The binder, a nanobody, covers a proline-rich loop, a short stretch of strand and an arginine-bearing helix on its target, a bacterial PemK/MazF family toxin from a type II toxin-antitoxin system.

Target sequence: MTSRSPSPPAPAPSCLPTSRRKPGPAPWVSTKARPGEVWFADLGLAAKNRPVLVLAVPNENDARSLVVVAPLTSQIRNLRGEVALGPLPWLPKLSAVNVQGLASFDPSYLARKMGQLDSRRLAAVKDALRDLLDL

Starting nanobody: QVQLQESGGGLVQAGGSLRLSCAASAASFRFFDFGWYRQAPGKERAAAAAALVDGTSGAADSVKGRFTISRDNAKNTVYLQMNSLKPEDTAVYYCAAYDVRTLSANYWGQGTQVTVSS

Predicted structure:
């Protein structure tokens, strides 16, 4: 009757071999980003393209489908809310996470995975967020 | 706090090899992530290689396969082996250290010049 499953089986043998069987290019990139990953984001005209740290992703069934991120900056000023990352093999410039730039947007803006922070670095970013938000 | 001293730079012909050393003065060497960075005239400082405490290491795409980073915890020293050198590798090379216990402060050496002649 009503399906409680997230989606029907992908291909049905009796269905026509039409567009339903081959996913077309979406206007947004389907991403499987996870918290703690750093992605290069294509944010369009409103903001510079830059690496972002993914802090939260939507649940599979959420009606609002946004990722929560903090940008990286290579202009490290040791300001409140900057968390220096140190050397990482996948990071081309020495960078810090700027938690004051906390933002959310459509996951399709995440263009390319660059790498993943270890748990200690991610914890430091979360501590900086807690301090910023007075939690 | 750590003090870093690079050495091993110099003039080398294209196709040659050099090995840079970064000696650290800190007793806590094993808790530092290390990186080699380079700055060519008129350019921003860019990553060349990194070696982390957890054994993860790697080189930037532009030098992958030619540069290898290694660390010797017994000697408190980080190395950058540079092979098949090209004139575009000419730069000042800097060692950087990052304390994984505090997750703050990057420490820099004073740099060592590498010049690759054609």
């Amino acid at each position: 009757m009503t399906s409680r499953s997230p989606s029907p089986p992908a291909p049905a043998p009796s269905c026509l071999p039409t567009s339903r069987r081959k996913p077309g290019p979406a206007p947004w990139v389907s991403t499987k980003a996870r918290p703690g990953e750093v992605w290069f984001a294509d944010l369009g005209l409103a903001a510079k393209n830059r690496p972002v740290l993914v802090l939260a992703v939507p649940n599979e069934n959420d009606a609002r489908s946004l990722v929560v991120v903090a940008p990286l900056t290579s202009q490290i000023r040791n300001l409140r809310g900057e968390v220096a990352l140190g050397p990482l093999p996948w990071l081309p410039k020495l960078s810090a996470v700027n938690v004051q730039g906390l933002a959310s947007f459509d996951p399709s803006y995440l263009a390319r995975k660059m790498g993943q922070l270890d748990s200690r670095r991610l914890a430091a970013v979360k501590d900086a967020l807690r301090d910023l938000l007075d939690l | 706090q750590v003090q870093l001293q690079e050495s091993g730079g110099g003039l080398v012909q294209a196709g040659g090899s050099l090995r840079l050393s970064c000696a650290a003065s800190a007793a806590s060497f094993r808790f530092f992530d290390f990186g080699w960075y380079r700055q060519a005239p008129g350019k921003e400082r860019a990553a060349a290689a990194a070696a982390l405490v957890d054994g993860t290491s790697g080189a930037a795409d532009s030098v992958k396969g030619r540069f290898t980073i290694s660390r010797d915890n017994a000697k408190n020293t980080v190395y950058l082996q540079m092979n098949s050198l090209k004139p575009e590798d000419t730069a000042v090379y800097y060692c950087a250290a990052y304390d994984v216990r505090t997750l703050s402060a990057n420490y820099w050496g004073q740099g060592t010049q590498v010049t690759v002649s054609s």

All structures and outcomes here are predictions, with no affinity measurements behind them. Residues are numbered sequentially along each chain, not by an antibody scheme.

In the starting model, the binder's CDR2 lies against the target's Pro87, Leu88 and Pro89, while its framework meets Pro92, Lys93 and Leu94 farther along the loop. CDR3 spans strand, loop and helix, and CDR1 reaches the helix at the target's Arg121. Each edit is made on the best design so far and judged against it.

The first design carries Asn106→Ile in CDR3, and computed binding goes up. Both side chains rest against the target's Leu94, but isoleucine offers it a hydrocarbon surface in place of a polar amide, probably a better match for leucine. The edit is carried forward in the best design so far.

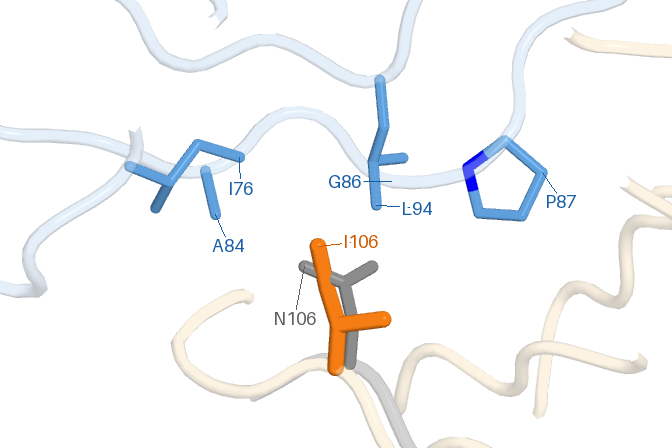
Asn106→Ile, with the old side chain in gray, the new one in orange and target residues, including Ile76, Ala84 and Leu94, in blue. The close-ups each come from a single predicted structure, whose polar contacts are dashed; the description keeps to bonds found in a majority of the models.

Leu103→Glu, also in CDR3, is predicted to be deleterious. Leucine lies against Arg120, Arg121 and Ala124 of the target helix, whereas glutamate only grazes them. An acid might seem a natural partner for arginines, but no salt bridge appears, and their long aliphatic stems may be what this position uses. Leu103 stays.

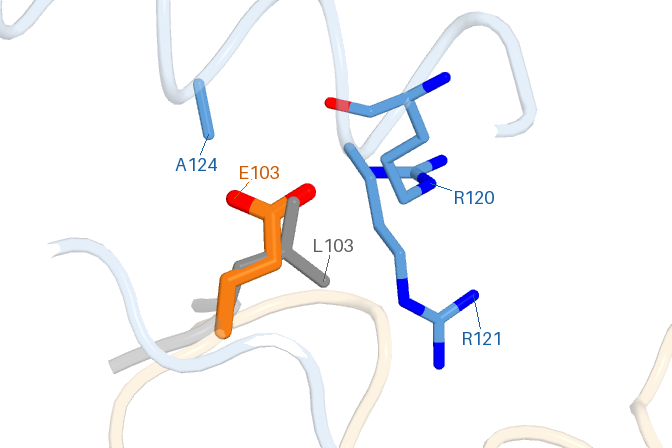
Leu103→Glu beside the target's Arg120, Arg121 and Ala124.

With Leu103→Trp, the design underperforms in silico. Tryptophan meets the same helix residues as leucine, but contacts shift elsewhere: the binder's Tyr37 gains the target's Pro87, while its Leu52 loses Pro89 and its Tyr98 loses Arg121. The bulky ring seems to fit only by disturbing other parts of the interface, and the edit is dropped.

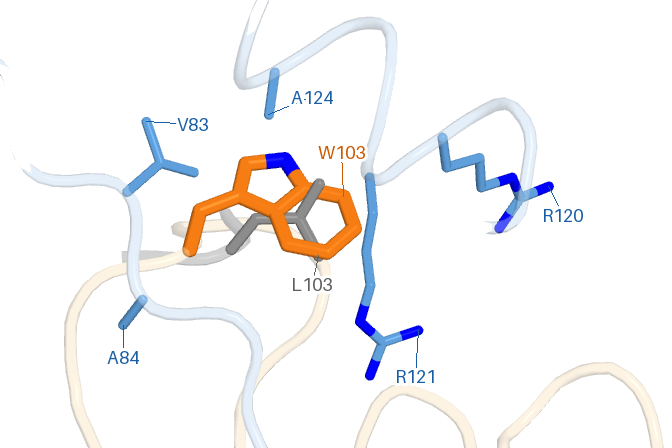
Leu103→Trp with the target's Val83, Ala84, Arg120, Arg121 and Ala124.

Ile106→Arg is expected to reduce affinity sharply. Arginine still leans on the target's Leu94, and the binder's Tyr37 gains Pro87, so the contacts alone do not explain the loss. A likely cost is placing a charge in largely nonpolar surroundings. Isoleucine is retained.

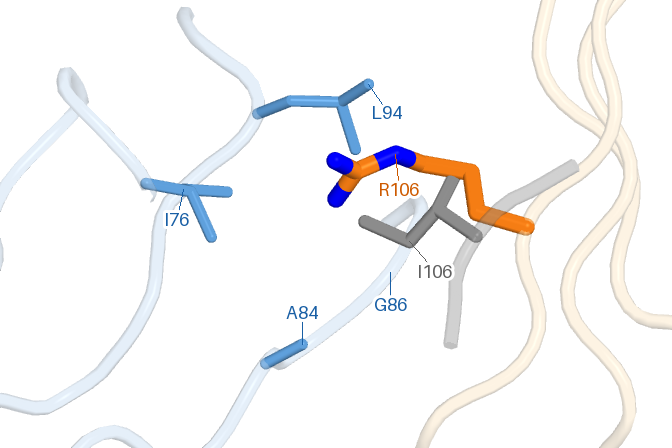
Ile106→Arg among the target's Ile76, Ala84, Gly86 and Leu94.

The next design introduces Arg101→Pro in CDR3, and the modelled interface deteriorates. The arginine only brushes the target's Arg120, and proline makes no lasting contact. With so little contact lost, the cause may lie in the loop itself, since proline restricts the backbone and removes its amide hydrogen. Arg101 stays.

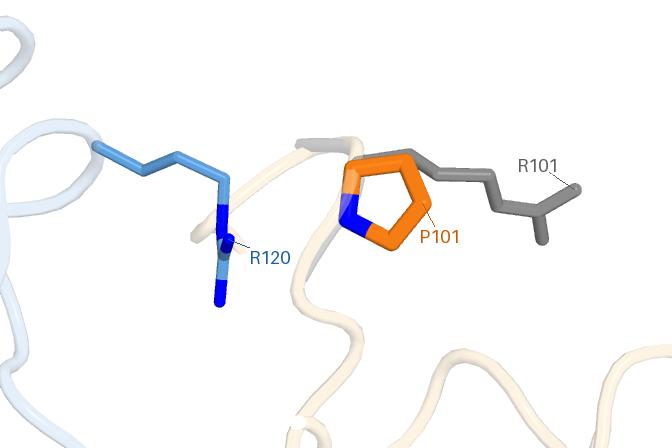
Arg101→Pro near the target's Arg120.

In CDR2, Leu52→Tyr sends computed binding down. Leucine sits against the target's Pro89; tyrosine instead hydrogen-bonds to the backbone of Pro87. The binder's Tyr37 gains Pro87, but its Ala50 loses Leu88 and its Leu103 loses Arg121. The new bond apparently fails to repay the lost packing, and the edit is discarded.

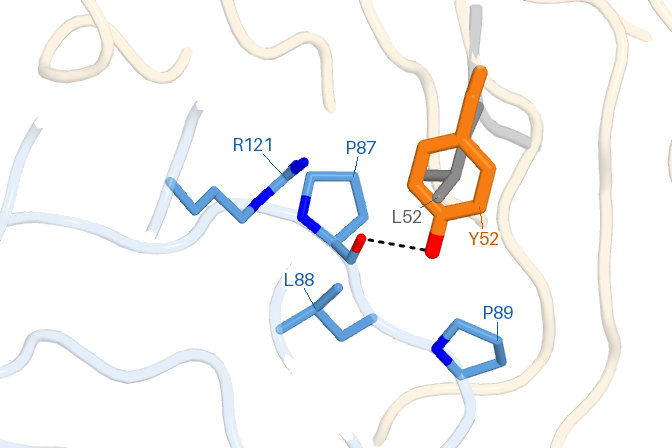
Leu52→Tyr with the target's Pro87, Leu88, Pro89 and Arg121.

Ser104→Asp in CDR3 is predicted to be neutral. Neither residue keeps up any contact with the target, so the added charge presumably has no partner there. The best design so far is unchanged.

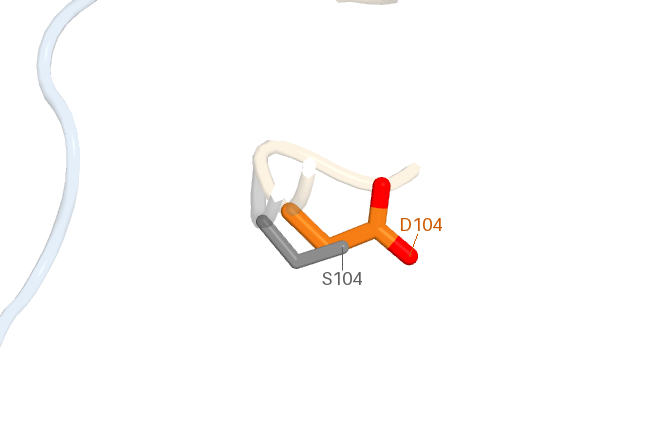
Ser104→Asp, with no target residue close enough to be drawn.

A design with Tyr98→Leu in CDR3 underperforms in silico. Tyrosine lies along the target from Ala84 to Pro87, touches Arg121 and hydrogen-bonds to the backbone of Ala84. Leucine, shorter and without a hydroxyl, keeps only Gly86 and Pro87. Both reach and hydrogen bonding probably matter, and tyrosine is kept.

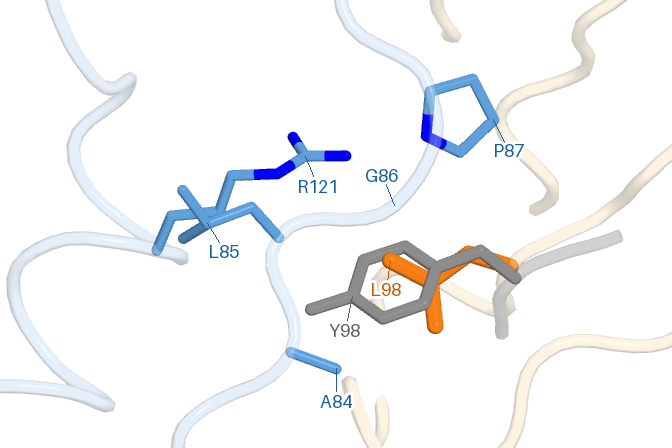
Tyr98→Leu beside the target's Ala84, Leu85, Gly86, Pro87 and Arg121.

Ser57→Met in CDR2 leaves computed binding about where it was. Serine just skims the target's Pro89, and the longer, more hydrophobic methionine does no more. The edit is not carried forward.

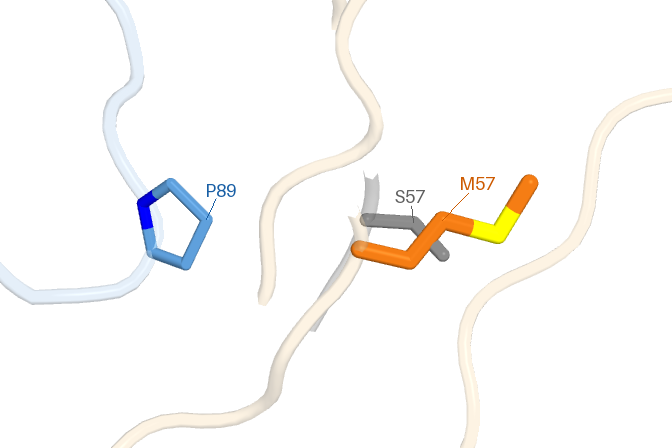
Ser57→Met near the target's Pro89.

With Asp33→Lys in CDR1, the modelled interface deteriorates severely. Aspartate forms a salt bridge with the target's Arg121, whereas the lysine design cannot be placed reliably on the target. Repulsion between like charges is a plausible cause, although there is no trustworthy structure to check it against. Asp33 remains.

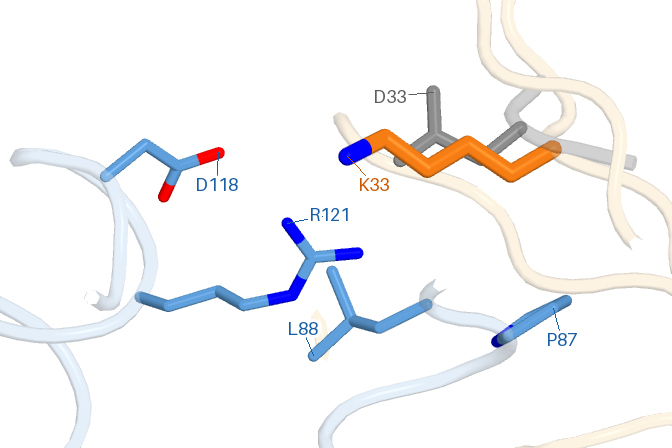
Asp33→Lys with the target's Pro87, Leu88, Asp118 and Arg121.

Leu52→Ser is predicted to be deleterious. The small, polar serine scarcely reaches the target's Pro89, against which leucine rests. Tyrosine also gives up this packing, so both results suggest that the proline ring is best met by a medium-sized hydrophobic side chain. Leu52 is kept.

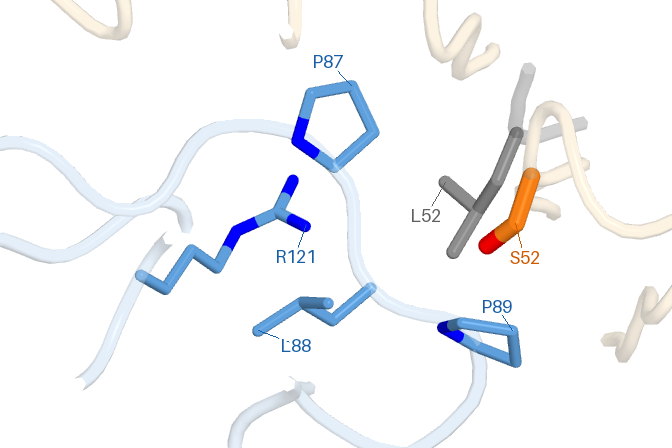
Leu52→Ser with the target's Pro87, Leu88, Pro89 and Arg121.

Tyr98→His is expected to reduce affinity. Histidine keeps a ring against the target's Leu85, Gly86 and Pro87 and hydrogen-bonds to the backbone of Gly86, but it gives up Ala84 and Arg121. Like leucine, it covers less of the target than tyrosine, which suggests that a ring and a hydrogen bond are insufficient without the length. Tyr98 stays.

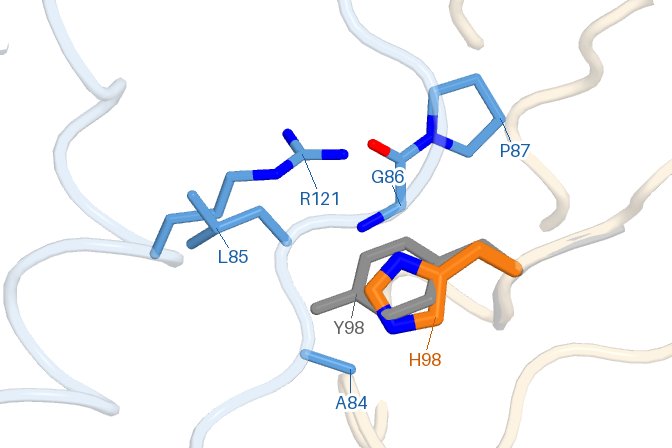
Tyr98→His beside the target's Ala84, Leu85, Gly86, Pro87 and Arg121.

A design with Ser57→Trp performs about as well in silico as the best design so far. Even this large ring only grazes the target's Pro89, as serine and methionine do, so the position probably lies at the rim of the interface. Serine remains.

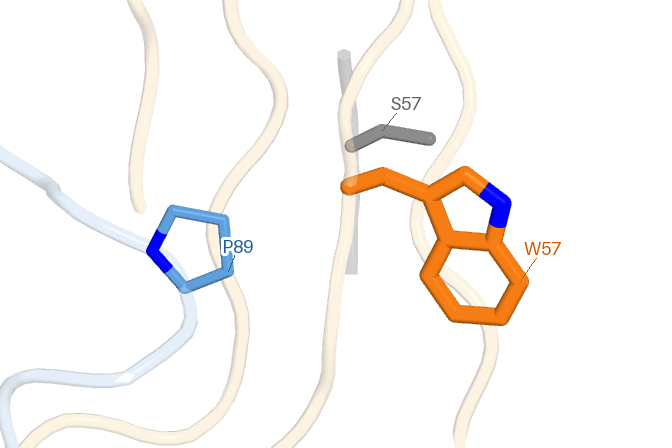
Ser57→Trp near the target's Pro89.

After Gly35→Phe in CDR1, computed binding goes down steeply. Glycine lies just within reach of the target's Pro87, and with phenylalanine no dependable model of the complex emerges. There may be no room for a ring so close to the target's loop. The edit is dropped.

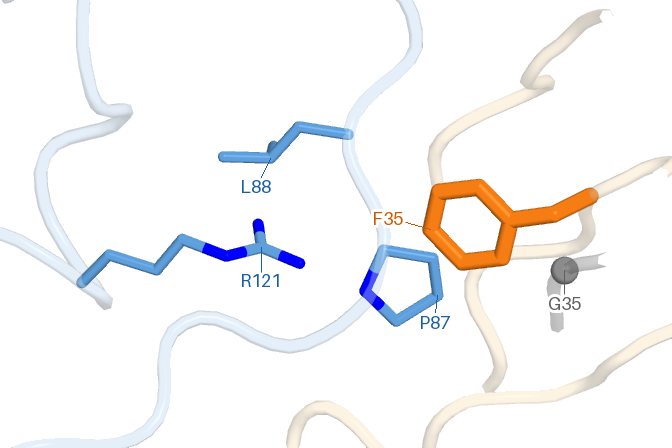
Gly35→Phe with the target's Pro87, Leu88 and Arg121.

With Gly58→Phe in CDR2, the modelled interface improves. Glycine hardly meets the target's Pro89, whereas phenylalanine lies across Pro87, Leu88 and Pro89. Aromatic rings pair well with prolines, and this new nonpolar contact probably accounts for the gain. Elsewhere, the binder's Glu44, Leu52 and Ile106 gain packing against the target's Lys93, Pro87 and Ile76, respectively. The binder's Ala50 loses Leu88 and Pro89, and its Asp33 loses the salt bridge to Arg121. The edit is carried forward.

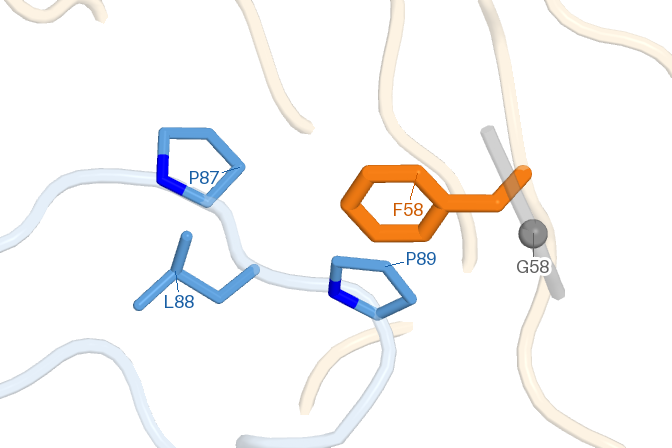
Gly58→Phe beside the target's Pro87, Leu88 and Pro89.

The best design overall combines Asn106→Ile and Gly58→Phe. It outperforms the starting nanobody in silico, and its interface is predicted with confidence.

Final nanobody: QVQLQESGGGLVQAGGSLRLSCAASAASFRFFDFGWYRQAPGKERAAAAAALVDGTSFAADSVKGRFTISRDNAKNTVYLQMNSLKPEDTAVYYCAAYDVRTLSAIYWGQGTQVTVSS

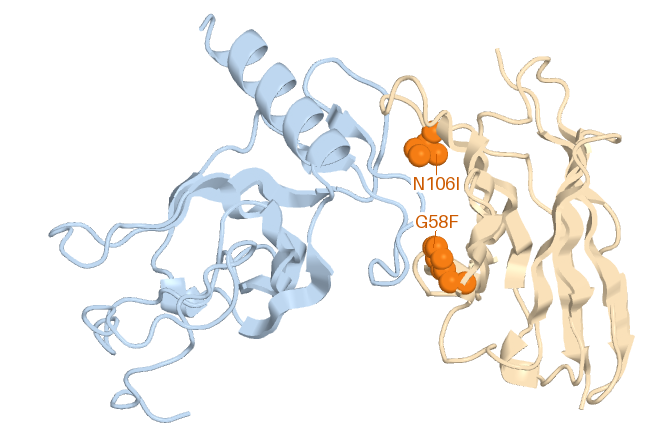
The whole final complex, with the target in pale blue, the binder in pale orange and the side chains from Asn106→Ile and Gly58→Phe as orange spheres.

Against this target, the predictions favor well-fitted nonpolar side chains. In the binder, an aromatic ring at position 58 covers the target's loop from Pro87 to Pro89, with leucine at 52 alongside. Isoleucine at 106 meets the target's Ile76, Ala84 and Leu94, and leucine at 103 suits the helix arginines better than glutamate or tryptophan. At 98, tyrosine supplies both a long ring and a hydrogen bond to the backbone of the target's Ala84. The framework contacts with the target's Pro92, Lys93 and Leu94 appear in both the starting and final models, though no edit tests those framework positions.

The predictions weigh most heavily against a positive charge at binder positions 33 or 106 and bulk at 35, and they also disfavor proline at 101. Aspartate is preferred to lysine at 33, although the final model does without its salt bridge. Positions 57 and 104 tolerate the edits tried, with no predicted gain.